The target is the HicB-like antitoxin of toxin-antitoxin system domain-containing protein from Sphingomonadaceae.

Target sequence, whose residues are written without a prefix: MTHYIGVVHKDADSSYGIAFPDLPGCFSAGESLAELERNAIEALELFLDGEDVEAFPASDMTDIRAGLPEDDQGAMLMAVPFVRSGGRTVRVNFTVDAATLAAIDAAAKRRKLSRSAFLVSAAHNEMSGAH

Starting antibody Fv, numbered sequentially along its heavy (H:) and light (L:) chains: VH: DVKLVESGGGLVKPGGSLKLSCAASGFTFSSYSMSWVRQTPEKRLEWVAIINSDGSVSYYSDSVKGRFTISRDNAKNTLYLQMSSLKSEDTAMYYCTRVIRRSKDGDNAGYWGQGTSVTVSS VL: DIQMTQSPASLSASVGETVTITCRASGNINKYLAWYQQKQGKSPQLLVYNADNLADGVPSRFSGSGSGTQYSLKINSLQPEDFGSYYCQHYYLWSSTFGGGTKLEIK

Predicted structure:
Amino acid sequence: MTHYIGVVHKDADSSYGIAFPDLPGCFSAGESLAELERNAIEALELFLDGEDVEAFPASDMTDIRAGLPEDDQGAMLMAVPFVRSGGRTVRVNFTVDAATLAAIDAAAKRRKLSRSAFLVSAAHNEMSGAH
Amino acid sequence: DVKLVESGGGLVKPGGSLKLSCAASGFTFSSYSMSWVRQTPEKRLEWVAIINSDGSVSYYSDSVKGRFTISRDNAKNTLYLQMSSLKSEDTAMYYCTRVIRRSKDGDNAGYWGQGTSVTVSS
Amino acid sequence: DIQMTQSPASLSASVGETVTITCRASGNINKYLAWYQQKQGKSPQLLVYNADNLADGVPSRFSGSGSGTQYSLKINSLQPEDFGSYYCQHYYLWSSTFGGGTKLEIK
Repeated sequence: MTHYIGVVHKDADSSYGIAFPDLPGCFSAGESLAELERNAIEALELFLDGEDVEAFPASDMTDIRAGLPEDDQGAMLMAVPFVRSGGRTVRVNFTVDAATLAAIDAAAKRRKLSRSAFLVSAAHNEMSGAH
Repeated sequence: DVKLVESGGGLVKPGGSLKLSCAASGFTFSSYSMSWVRQTPEKRLEWVAIINSDGSVSYYSDSVKGRFTISRDNAKNTLYLQMSSLKSEDTAMYYCTRVIRRSKDGDNAGYWGQGTSVTVSS
Repeated sequence: DIQMTQSPASLSASVGETVTITCRASGNINKYLAWYQQKQGKSPQLLVYNADNLADGVPSRFSGSGSGTQYSLKINSLQPEDFGSYYCQHYYLWSSTFGGGTKLEIK
């Protein structure tokens, strides 16, 4: 879970706004700070959808504060979480002999899982050392 | 291919109004912040306004604040600029732009339309 | 607002020369700076984004550098097609400004 630091402002007769120094062009708004936070989380998800998050490294709050222009030094900062919503489905291909595939399918069926769900479960078990 | 086509420019008297449009295609318009930039007859580039992807937030340069309104219709893939109280210094070529993003895959803005000309003259 | 000061305003150079154009920001823009080339009668075209990243299809003789408030565009071994106007732009936070431009002419 990564946190991006948002710079918050409020016009005298308007809602709250937020911009993200690490994400140029990512903006959101809300009528209250609670609404702003919810909308900002959605804005991060939309902005980063399909993006390589490593291309958008998150700065810590100290660096953001030190880098703000003089006119923005009084702005409130908000740490907004980005949670990559369960990964997008990616098509993969692999080669396996027919007898092994039949055994995989039989095992998946016993657990009431699709082939894909079974393979992902097995891989997770192996990565966690459950063998 | 990303395509931005501006329209609605023309000749208008000082104090008049004009609405610019920008038709977008070749990308998911609703996923991007959009901007207007103008180029004066002296060839200076001036940022005019920016609007976020769902249209909930807009920012303006000081020179147009209170006179211009940026808006978008994501169902029509169209960006707008409503200009009011026009002045001679608003005379420029107006470009629709997709806002620069810091994307590793190279889809980072650099797409400008061909522009639409606005002349404010008595 | 952050102001961009671009220099020089005009520059004459010969094919094969190396030139440098500079932009200074009135406040820290954290490398959120782009460089554009504009040829006569055309819209601006992105050359460099985020201070030092070449846009797709831009020749490697172009390079950007800088941080904080000081940024440069360098063009090595000028070619005939490089003559035109060059602009810097910051896009830090909710505002943007352009430099005044540099007209690069053949000597």

Nothing here has been measured in a laboratory: every structure and every effect comes from computational prediction.

The first step is H:Arg102→Leu + H:Asp105→Val, and the modelled interaction gets weaker. Both positions lie in CDR-H3. In the parent, the starting design, H:Arg102 rests against the target's Phe56, while H:Asp105 has no consistent partner. The variant cannot be placed on the target with confidence, so its contacts are unknown. Replacing two charged residues with greasy ones may alter how the loop sits, but neither swap can be singled out. Both are dropped.

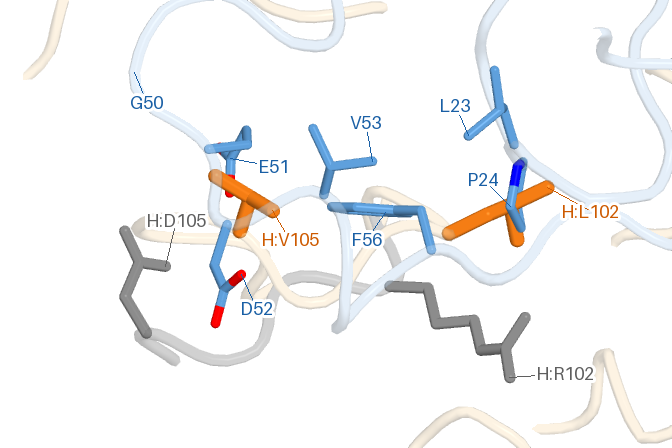
H:Arg102→Leu + H:Asp105→Val laid onto the parent's pose near Pro24, Glu51 and Phe56, with old side chains in gray, new ones in orange and target residues in blue. Throughout, dashed lines are the polar contacts of just the one model drawn; a bond that most other predictions lack is treated as absent in the text.

H:Val99→Thr leaves the modelled interaction about where it was. This CDR-H3 valine only grazes Gly25, and threonine makes no lasting contact. The two side chains are similar in shape, differing by a hydroxyl in place of a methyl, and a position so marginal to the interface probably has little to gain or lose from that. The parent keeps valine.

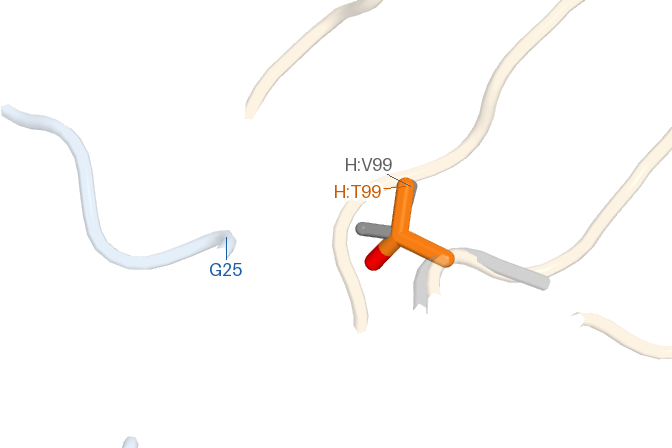
H:Val99→Thr beside the target's Gly25.

With H:Arg101→Ile, the predicted effect is neutral. The arginine, also in CDR-H3, lies against Phe47 in a target helix, hydrogen-bonds to that residue's backbone and forms a salt bridge with Glu51. Isoleucine retains only the packing against Phe47. This suggests that nonpolar contact is the useful part, and that the polar bonds do little more than repay the cost of shedding water. The swap is not kept.

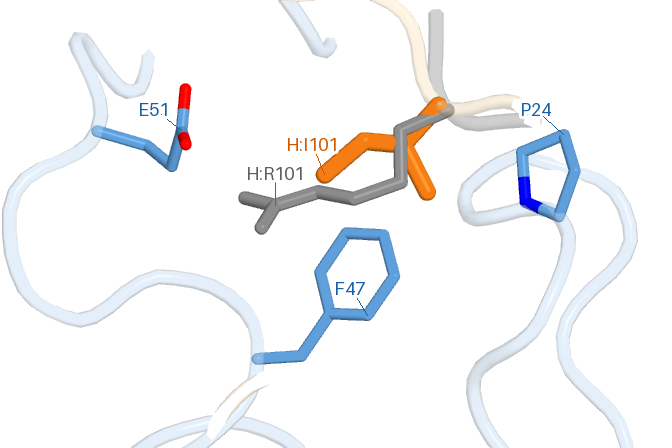
H:Arg101→Ile with Pro24, Phe47 and Glu51, the parent laid onto the new pose.

The next step, L:Asn30→Asp + L:Tyr92→Phe, has a strongly negative predicted effect. In the parent, L:Asn30 of CDR-L1 brushes Gly67, and L:Tyr92 of CDR-L3 lies against Pro21 and Pro69. The variant has no dependable placement. A new negative charge could be unwelcome near an acidic target, or the tyrosine hydroxyl could matter, but the paired swaps leave this open. Neither is retained.

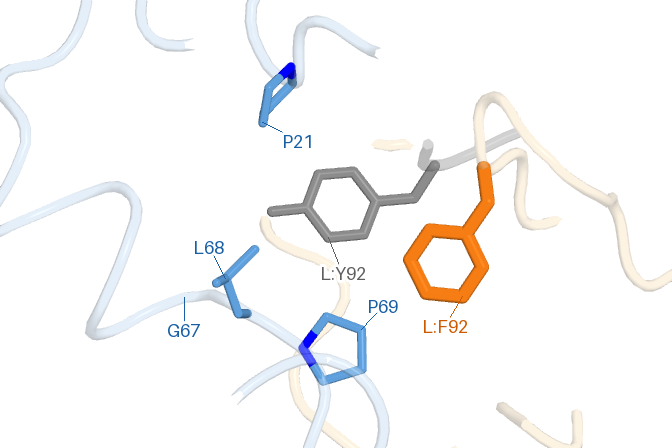
L:Tyr92→Phe laid onto the parent's pose, with Pro21, Gly67, Leu68 and Pro69.

For H:Arg102→Pro + L:Trp94→Arg, the modelled interaction gets stronger. The CDR-L3 tryptophan covers Val7, His9 and Ala19 on the target's strands and also meets Asp72. Arginine gives up Val7 but still reaches His9 and Ala19, and it forms a salt bridge with Asp72. Its long stem and charged tip seem well suited to a patch that borders an acid. In CDR-H3, H:Pro102 loses the arginine's contact with Phe56 and just skims Pro24, though its ring may stiffen the loop. The salt bridge is an appealing explanation, but the gain belongs to the pair, and both swaps enter the new parent.

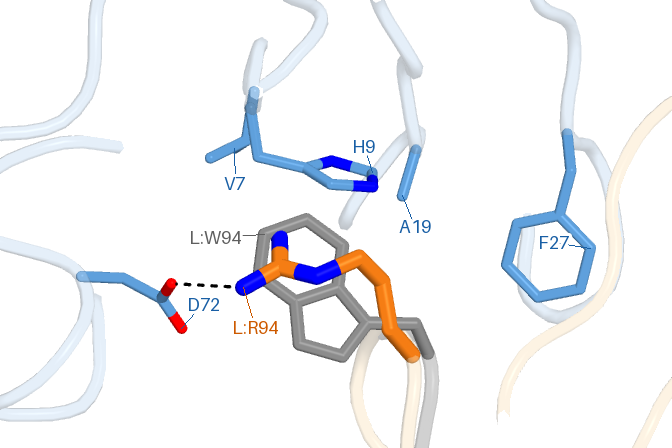
L:Trp94→Arg among Val7, His9, Ala19, Phe27 and Asp72.

L:Tyr32→Arg + L:Leu93→Val makes the modelled interaction much weaker. L:Tyr32, in CDR-L1, hydrogen-bonds to the Pro21 backbone and leans on Pro24, while L:Leu93, in CDR-L3, touches Pro21 and Pro69. No reliable arrangement emerges for the variant. Aromatic rings stack well against prolines, and valine has less reach than leucine, so either swap could loosen the hold on these target loops. The parent stands.

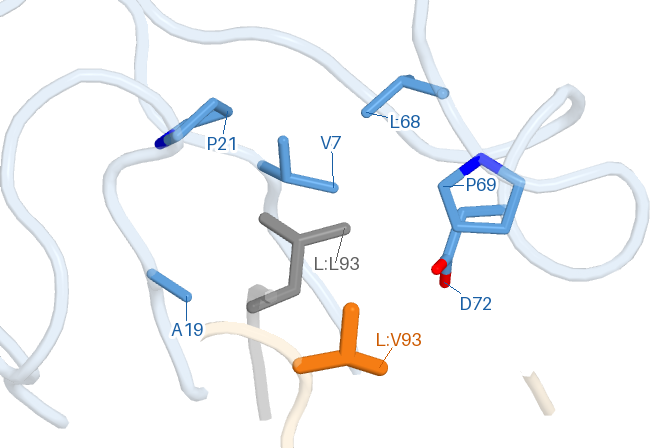
L:Leu93→Val laid onto the parent's pose, near Ala19, Pro21, Pro69 and Asp72.

The predicted effect of H:Ser103→Arg + L:Tyr92→Arg is negative. In the parent, H:Ser103 of CDR-H3 hydrogen-bonds to Glu51 and touches Phe56. L:Tyr92 sits against Pro21 and Pro69 and, in this model, also bonds to the Gly67 backbone. Neither arginine finds a stable partner, the antibody shifts on the target, and H:Arg101 loses its packing against Phe47. Positive charge evidently does not help merely because the target is acidic; it probably needs a partner at the right distance. Both swaps are discarded.

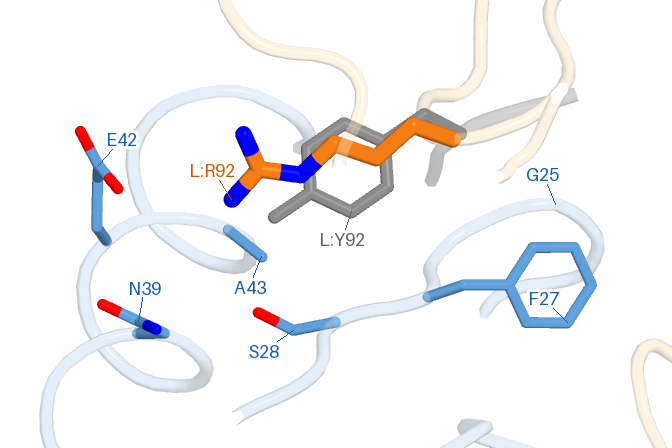
L:Tyr92→Arg with Phe27, Ser28, Asn39 and Glu42, the parent laid onto the new pose.

Under H:Ile50→Tyr + L:Tyr32→Met, the modelled interaction weakens sharply. H:Ile50, in CDR-H2, normally presses against Phe27, and L:Tyr32 holds Pro21 and Pro24. The variant's position is too uncertain for its contacts to be read. A bulky tyrosine might crowd Phe27, and methionine offers neither a ring nor a hydroxyl to the proline loop. Either could account for the loss, and the parent is unchanged.

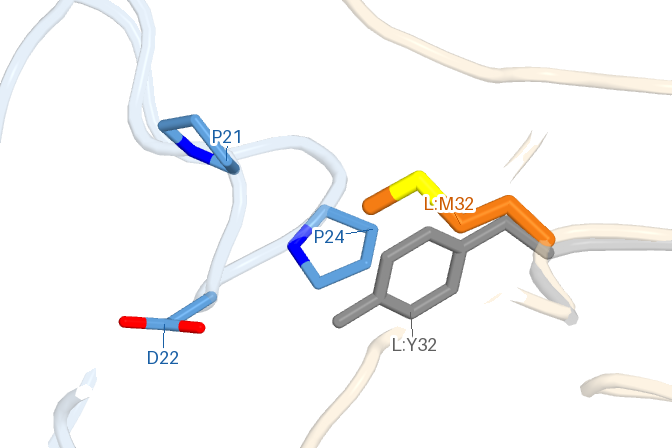
L:Tyr32→Met laid onto the parent's pose, beside Pro21, Asp22 and Pro24.

L:Tyr32→Leu, made alone, has a negative predicted effect. The hydrogen bond to Pro21 and the contact with Pro24 disappear, and the antibody adopts a different pose, with the leucine against Phe27, Ser28 and Ala29. This swap isolates the position and fits the earlier losses involving arginine and methionine. The likely lesson is that tyrosine helps set the orientation of the antibody, with a ring for packing and a hydroxyl for bonding. Tyrosine stays.

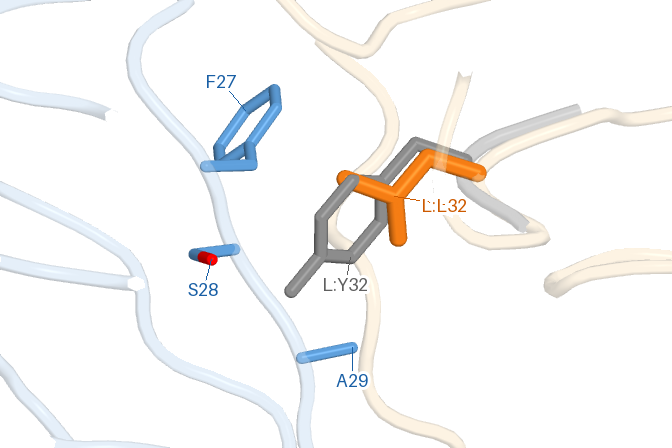
L:Tyr32→Leu with Phe27, Ser28 and Ala29, the parent laid onto the new pose.

H:Arg101→Tyr brings no appreciable change in the modelled interaction. Like isoleucine, tyrosine stays against Phe47 while giving up the backbone hydrogen bond and the salt bridge to Glu51. Next door, H:Pro102 gains contact with Phe56. Quite different side chains thus serve about equally well here, apparently because each can cover Phe47. The parent retains arginine.

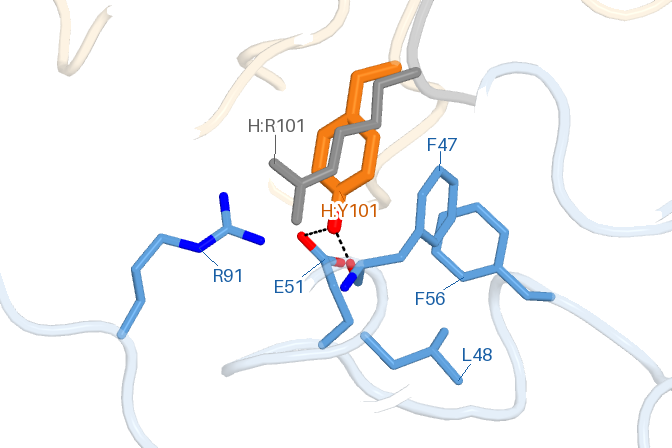
H:Arg101→Tyr near Phe47, Leu48, Glu51 and Phe56, the parent laid onto the new pose.

H:Ser31→Thr + H:Arg101→Lys yields a positive predicted effect. The CDR-H1 serine has no regular contact, whereas threonine, with its extra methyl, lightly touches Leu46 and Asp49. Lysine preserves the arginine's interactions with Phe47 and Glu51 and also reaches Phe56. Elsewhere, H:Tyr59 loses its hydrogen bond to His9, and L:Arg94 its contact with Ala19. Fuller coverage of the nonpolar patch around Leu46, Phe47 and Phe56 may outweigh those losses, although the contribution of each swap is unknown. Both are carried forward.

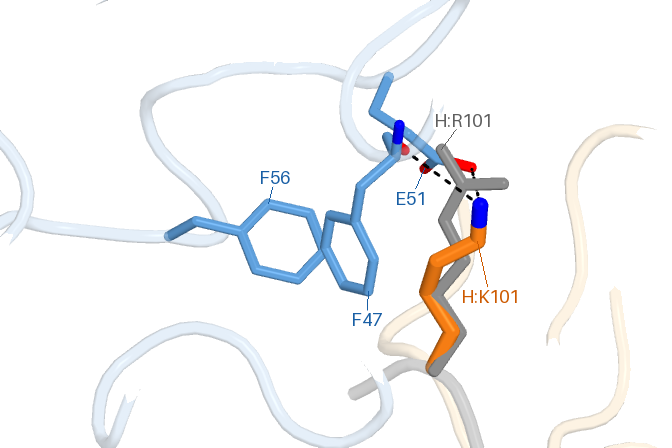
H:Arg101→Lys with Phe47, Glu51 and Phe56, the parent laid onto the new pose.

After H:Val57→Ile, the modelled interaction is stronger. Valine at this CDR-H2 position lies along the strand formed by Phe27, Ser28 and Ala29. Isoleucine contacts Ser28 and Ala29, but not Phe27 in this model. The longer side chain may fit the strand more snugly, but the contacts themselves do not explain the gain. Isoleucine joins the parent.

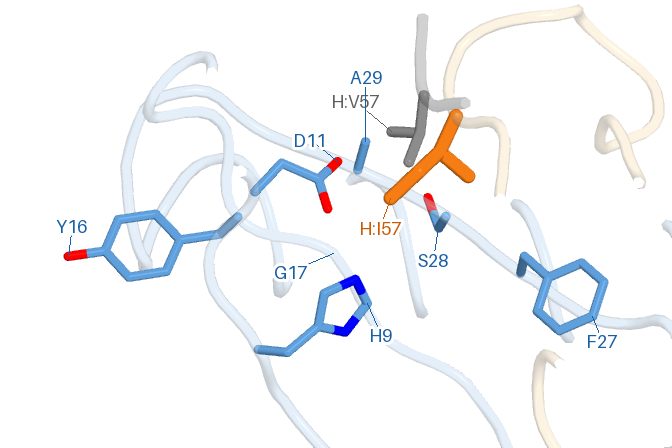
H:Val57→Ile near His9, Phe27, Ser28 and Ala29.

The predicted effect of H:Ser53→Pro is positive. Serine, also in CDR-H2, hardly reaches Leu46, while proline settles against it. A nonpolar ring is a better match for leucine than a hydroxyl is, and proline's restricted backbone may also hold the loop in a suitable shape. This variant becomes the parent.

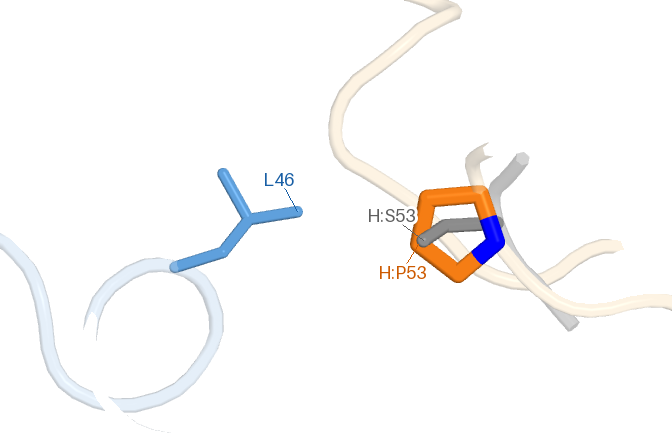
H:Ser53→Pro beside the target's Leu46.

H:Ile57→Val + H:Ile100→Phe weakens the modelled interaction. In this parent, H:Ile57 touches Phe27, Ser28 and Ala29, and valine does the same. At position 100 in CDR-H3, phenylalanine only grazes Pro24, as isoleucine did, so its added bulk finds no new partner. Contact with Phe56 passes from H:Pro102 to H:Ser103. The loss agrees with the earlier preference for H:Ile57, but the phenylalanine may contribute too. Neither swap is kept.

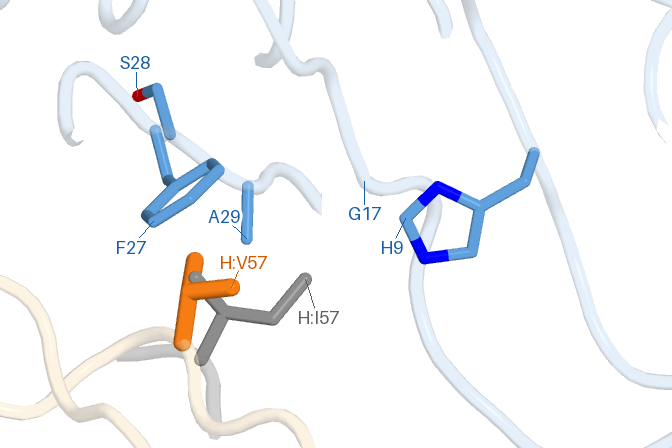
H:Ile57→Val near His9, Phe27, Ser28 and Ala29.

The best design overall carries H:Ser31→Thr + H:Ser53→Pro + H:Val57→Ile + H:Arg101→Lys + H:Arg102→Pro + L:Trp94→Arg. Its modelled interaction is far stronger than that of the starting design, and its interface is predicted with confidence.

Final sequences: VH: DVKLVESGGGLVKPGGSLKLSCAASGFTFSTYSMSWVRQTPEKRLEWVAIINPDGSISYYSDSVKGRFTISRDNAKNTLYLQMSSLKSEDTAMYYCTRVIKPSKDGDNAGYWGQGTSVTVSS VL: DIQMTQSPASLSASVGETVTITCRASGNINKYLAWYQQKQGKSPQLLVYNADNLADGVPSRFSGSGSGTQYSLKINSLQPEDFGSYYCQHYYLRSSTFGGGTKLEIK

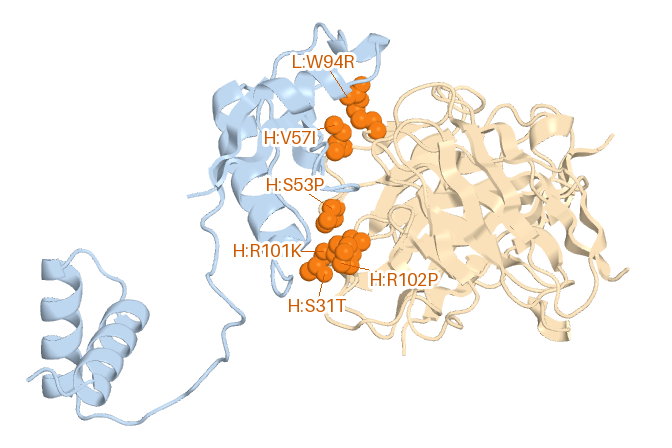
The whole final complex, with the target in pale blue, the antibody in pale orange and the side chains that differ from the start as orange spheres.

On this target, the predictions favor close, largely nonpolar packing held in register by hydrogen bonds to the backbone. Along the strand from Phe27 to Ala29, that means aliphatic side chains at H:Ile50 and H:Ile57, supported by H:Tyr59, which in the final design again bonds to His9. H:Asn52 and H:Ser33 supply small polar groups for the backbones of Phe27 and Gly25. Leu46 suits the compact H:Thr31 and H:Pro53, and H:Pro102 meets Phe56. Position H:101 appears mainly to need a side chain that covers Phe47. Lysine does so and bonds to its backbone, without the Glu51 salt bridge in the final model.

On the light chain, the predictions favor keeping L:Tyr32, L:Tyr91, L:Tyr92 and L:Leu93 around Pro21, Pro24 and Pro69, with L:Ile2 beside Pro69 and L:Asn28 bonded to the Gly67 backbone. L:Arg94 places a positive charge where Asp72 can receive it. The clearest thing to avoid is replacing L:Tyr32 with a nonaromatic residue. Paired swaps also argue, less directly, against altering L:Tyr92, shortening L:Leu93, enlarging H:Ile50, or adding charge or greasy bulk where the target offers no partner.